# Reading a nanobody interface with a transcription elongation factor family protein

The starting design was a 122-residue nanobody that sat with its CDR2 and CDR3 against a transcription elongation factor family protein from Alteromonadales.

Target sequence: MGENMNTRPNIVISCVDMAVIEHHLDETRLPREFLDELEVELARAKIVEPNVMPANVACLNRQVTFKVLETGKVFTKTLTAPDQVDKYDDSLSVFAPLGAALIGLSVGQSIQWKTNRGLQSVEIVHVAS

Starting nanobody: QVQLQESGGGLVQAGGSLRLSCAVSGSSITNYVVGWYRQAPGKQREFVASILDARTTSYRDSVKGRFTISRDNAKNTVYLQMNSLKPEDTAVYYCNARILLAAGPARGNPYWGQGTQVTVSS

Numbering runs sequentially along each chain, without an antibody scheme. CDR2 and nearby framework residues covered target E70 and the strand carrying L119. CDR3 paired its backbone with target Q112 and reached across to the helix bearing E33, E37 and E41. All structures and binding changes here were predicted by computation, and none was observed experimentally.

## Position 58 in CDR2, alone and with CDR3

The first mutant changed S to D at position 58, where the serine had hydrogen-bonded to target E70 and rested against E70 and L119. The predicted interaction suffered badly, and the starting design remained the incumbent. No reliable binding geometry emerged. A carboxylate beside target E70 would plausibly replace a hydrogen bond with charge repulsion.

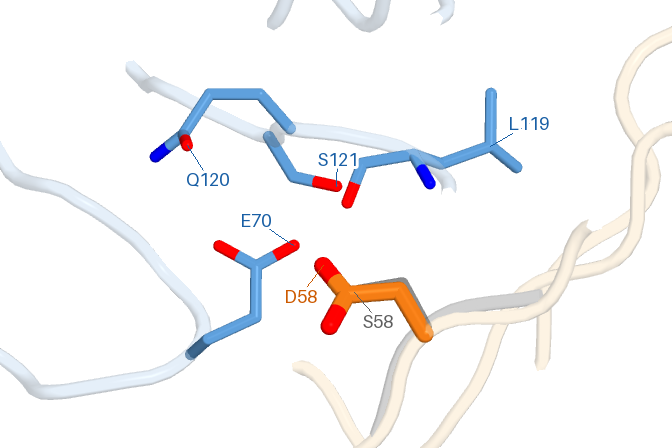
S to D at position 58, overlaid on the earlier pose, with the old side chain gray, the new one orange and target E70, L119, Q120 and S121 blue. In every panel, a dashed line is a polar contact in that particular model; a bond that most other predictions lack is treated as absent in the text.

Next came S to V at position 58, replacing the same partner of target E70. This variant was predicted to bind far worse. It could not be placed with confidence either. Since valine is neutral, repulsion could not explain both results, and the site probably favored a small, unbranched hydrogen-bond donor.

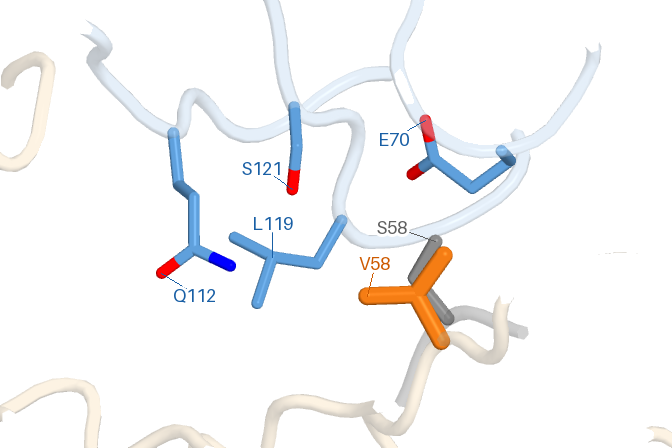
S to V at position 58, with target E70, Q112, L119 and S121.

S to D at position 58 was then paired with A to W at position 103, a CDR3 alanine that had leaned on target E33. The pair rendered the nanobody far less potent in predicted binding. Again no trustworthy pose resulted. The aspartate had done similar damage alone, so little could be learned about the tryptophan.

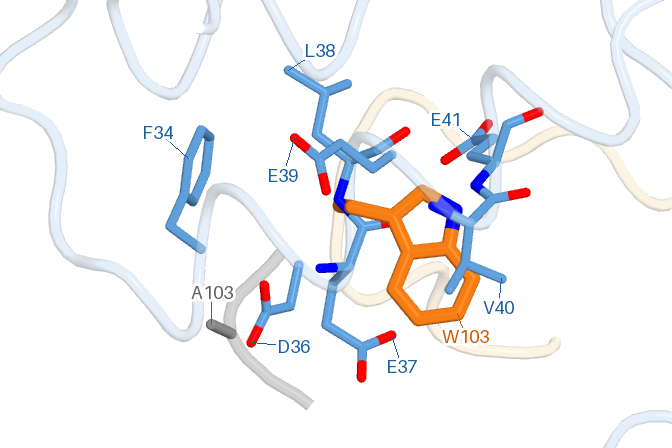
A to W at position 103, overlaid on the earlier pose, with target F34, D36, E37 and E41.

Another mutant combined S to T at position 58, beside target E70, with R to L at position 107. The arginine had formed a salt bridge with target E41, packed against A101 and I111, and hydrogen-bonded to the backbone of A100 and I103. With both substitutions, computed binding came out far weaker than for the incumbent. The pose was too uncertain to read. Threonine keeps a hydroxyl but adds a branch, while leucine cannot make arginine's polar contacts, so either could have been responsible.

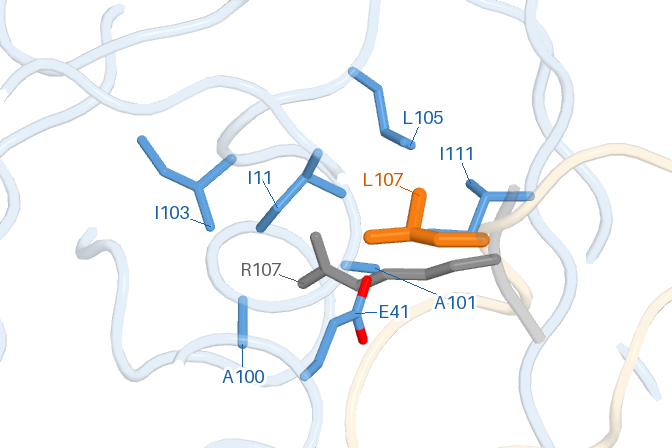
R to L at position 107, overlaid on the earlier pose, with target E41, A100, A101, I103 and I111.

## CDR3 between the acidic helix and the strand

I to L at position 99 came together with P to F at position 105. The isoleucine had only grazed target R8, while the proline had sat against target A101, I111 and W113. For predicted binding, the pair was highly beneficial, and this mutant became the incumbent.

Binder L99 now packed against target R8, and binder F105 against target F34, A101 and I111. Binder G104 also gained a backbone hydrogen bond with target K114. The ring probably filled a hydrophobic patch better, and removing proline may have freed the loop, although neither substitution was tested alone.

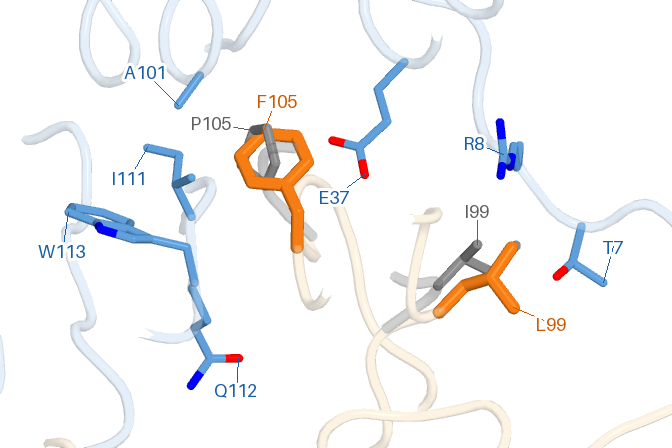
P to F at position 105 and I to L at position 99, with target R8, E37, A101, I111 and W113.

On that background, Y to S at position 59 was joined by L to S at position 101. The tyrosine had brushed target E70, and the leucine by then lay against target R8. The modelled interaction benefited, so both serines were carried forward.

Binder S59 stayed peripheral, while S101 hydrogen-bonded to target E37 and binder A103 settled against the same glutamate. A hydroxyl plausibly suited this acidic surface better than leucine, though the two substitutions were not separated. The gain came despite some lost contacts, including the backbone bond from binder G104 to target K114.

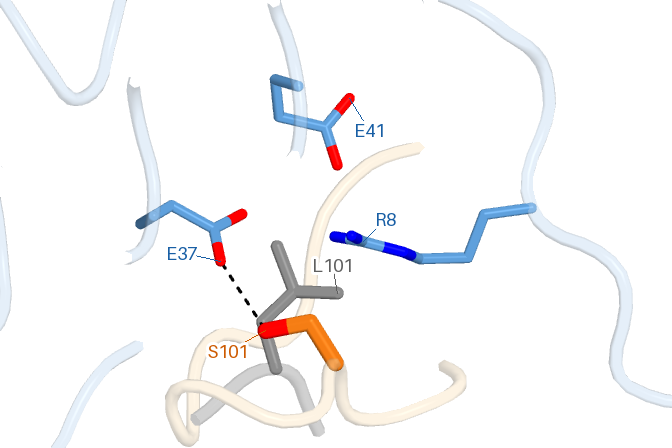
L to S at position 101, with target R8, E37 and E41.

The following mutant carried T to S at position 56 and R to T at position 107. Binder T56 had touched target K114, G118 and L119. The arginine had formed salt bridges with target E37 and E41, lain against L105 and I111, and bonded to the backbone of A100 and A101. This variant was expected to bind much worse and was dropped.

Binder S56 kept only target K114. Binder T107 touched target R8 and I111 and bonded to the S110 backbone, but could not replace the arginine's charge. Both losses probably mattered, and a new salt bridge from binder D53 to target K114 did not make up for them.

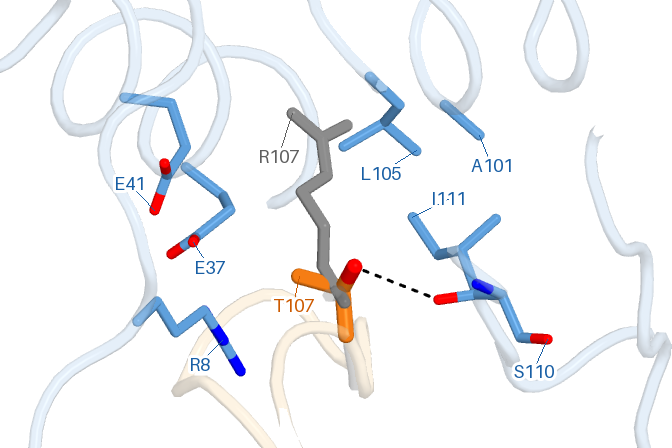
R to T at position 107, with target R8, E37, E41, S110 and I111.

G to S at position 26 was tried with G to Y at position 104. The first glycine, in CDR1, had no lasting target contact, and the second had skimmed target Q112, W113 and K114. Together they rendered the nanobody less potent in the prediction, and the incumbent stayed.

Binder S26 remained out of contact. Y104 packed against target E33, F34 and E37 and restored the backbone bond to K114, while binder R107 lost touch with target L105. These mostly added contacts did not explain the decline. Perhaps one of the loops needed glycine's backbone freedom.

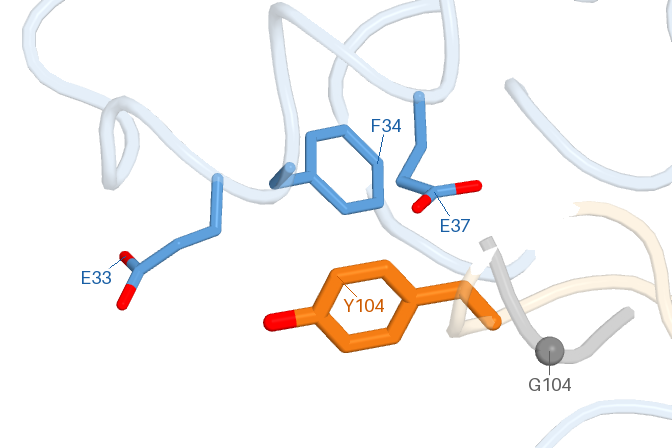
G to Y at position 104, with target E33, F34 and E37.

G to F at position 108 replaced a glycine that had lightly touched target S110. For computed binding, this substitution was very harmful, and it was not kept. The ring only brushed target P9 and E41, and binder F105 lost its contact with target E37, although hydrogen bonds appeared elsewhere. The likeliest reading was that the bulk strained the loop without finding a pocket.

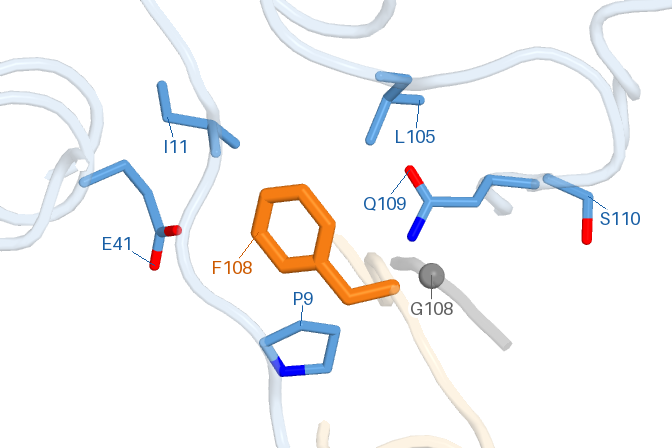
G to F at position 108, with target P9, I11, E41 and S110.

## The target's N-terminal segment

L to E at position 99 altered a leucine that by then made only glancing contact with target N6 and R8. With this substitution, predicted binding came out stronger than for the incumbent, which it replaced.

Binder E99 hydrogen-bonded to target T7. Binder N109 also engaged, packing against target T7 and bonding to the backbone of N6 and T7. The glutamate apparently helped organize a polar network along this loop, outweighing the contacts that binder R107 lost with target A101 and L105.

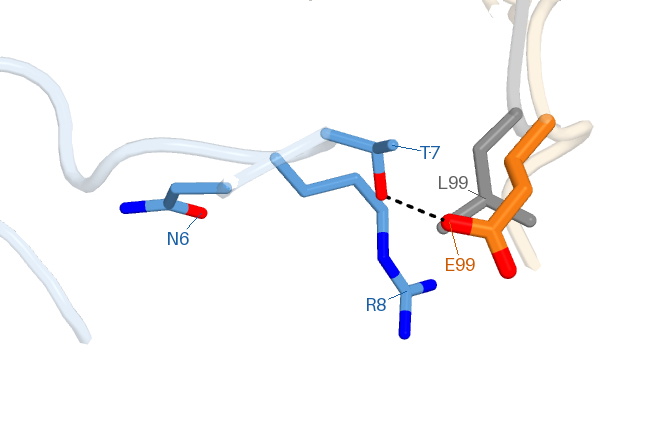
L to E at position 99, with target N6, T7 and R8.

## The CDR3 arginines and their neighbors

R to Q at position 98 was combined with F to Y at position 105. The arginine had hydrogen-bonded to target Q112, and the phenylalanine had nestled among target E33, F34, E37, I111 and W113. The predicted interaction suffered heavily, leaving the incumbent in place.

Binder Q98 still bonded to target Q112 and added the S110 backbone. Binder Y105 bonded to the backbone of target P97 and packed against P97, A101 and W113, while binder R107 lost its salt bridge to target E37. The hydroxyl may have pulled the ring from its seat, but losing positive charge at position 98 could also have contributed.

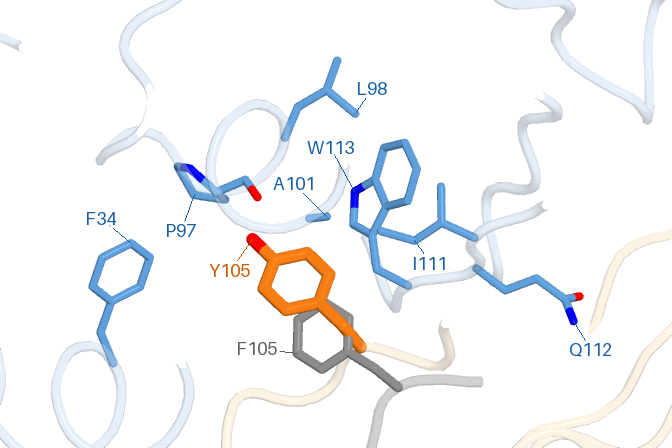
F to Y at position 105, with target F34, P97, A101, I111 and W113.

E to A at position 99 was then paired with R to L at position 107. The glutamate had bonded to target T7, and the arginine had formed a salt bridge with target E37 while touching E41 and I111. The variant was computed to bind far worse and was set aside.

Binder A99 made no stable contact, and N109 lost its hold on target N6 and T7. Binder L107 still packed against target E41, L105 and I111, suggesting that hydrophobic contact could not pay for the polar bonds lost at the two sites.

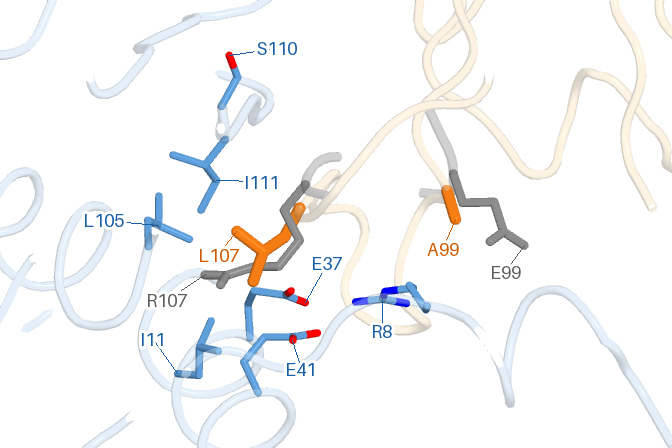
R to L at position 107 and E to A at position 99, with target R8, E37, E41, L105 and I111.

R to T at position 98 came with A to I at position 106. Both old residues had hydrogen-bonded to target Q112, the alanine through its backbone. These substitutions rendered the nanobody much less potent in modelled binding, and neither was retained.

Binder I106 kept the backbone bond and added packing against target Q112 and W113, but binder T98 fell out of contact. The bonds from binder E99 to target T7 and from binder S101 to target E37 also vanished, which suggested a disturbance across the loop.

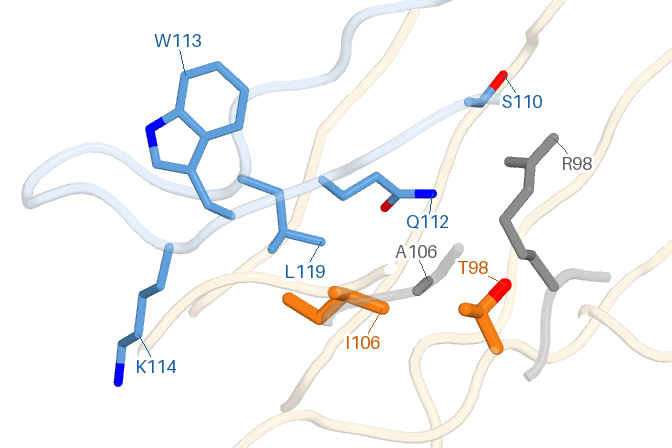
A to I at position 106 and R to T at position 98, with target S110, Q112 and W113.

L to R at position 52 accompanied R to A at position 107. The leucine had rested on target L119, and the arginine had engaged target E37, E41 and I111. With this pair, predicted binding came out far weaker than for the incumbent, which stood.

Binder R52 still touched target L119, but binder A107 hardly reached the target, and the whole pose shifted. Losing the long, charged side chain at position 107 was the likelier cause, though the new charge at position 52 could not be excluded.

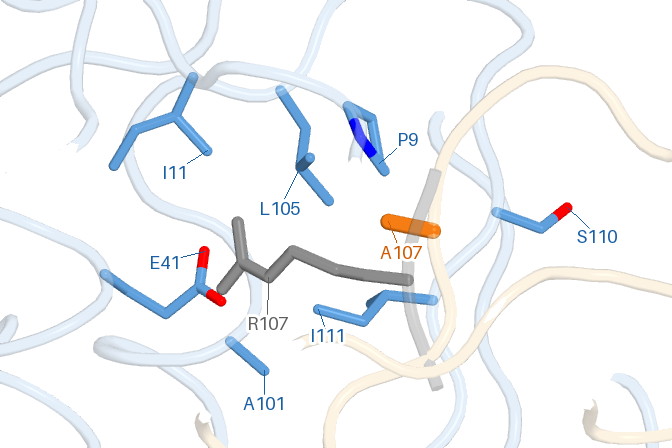
R to A at position 107, with target E41, L105, S110 and I111.

S to T at position 50 was tested with R to A at position 98, both at sites that had hydrogen-bonded to target Q112. For predicted binding, the pair was harmful and was not adopted. Binder T50 preserved its bond, whereas A98 lost contact and N109 gave up part of its grip on target N6 and T7. That pointed toward the missing arginine without clearing the threonine.

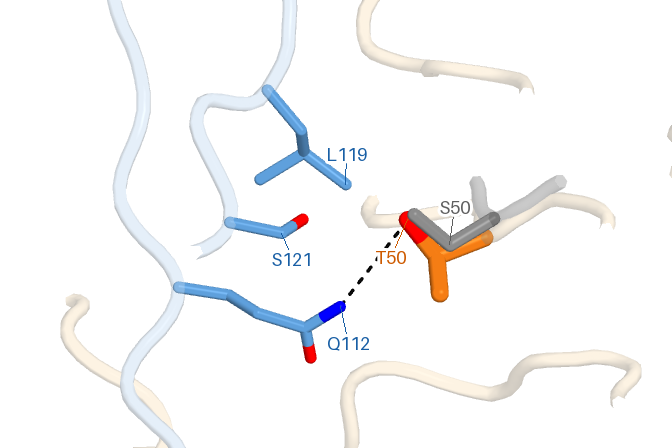
S to T at position 50, with target Q112, L119 and S121.

## The interface as a whole

The best design carried Y to S at position 59, I to E at position 99 (by way of L), L to S at position 101 and P to F at position 105. It was predicted to bind far better than the starting nanobody, with a confidently modelled interface.

Final nanobody: QVQLQESGGGLVQAGGSLRLSCAVSGSSITNYVVGWYRQAPGKQREFVASILDARTTSSRDSVKGRFTISRDNAKNTVYLQMNSLKPEDTAVYYCNARELSAAGFARGNPYWGQGTQVTVSS

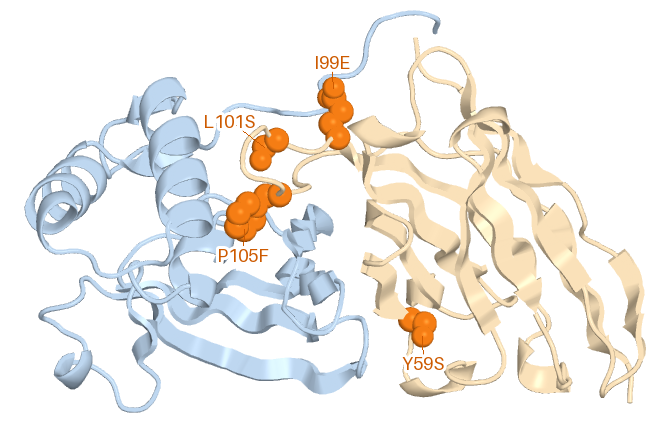
The final complex, with the target pale blue, the binder pale orange and the side chains that differ from the start as orange spheres.

In CDR2, the predictions favored serine at position 58 against target E70, with binder L52 and T56 packed around target L119. In CDR3, they favored glutamate at 99 for target T7, a small hydroxyl at 101 for target E37, and phenylalanine at 105 among target F34, I111 and W113. Of those gains, only the glutamate's was isolated. They also favored keeping arginine at 98 near target Q112 and at 107 beside target E37 and E41. Every mutant lacking either arginine fared worse, although each carried a second substitution.

The predictions argued against aspartate or valine at binder position 58, against a bulky ring at 108 and, less certainly, against tyrosine at 104 or 105. Overall, they favored a hydrophobic ring surrounded by well-matched polar and charged contacts, on a loop that kept its glycines.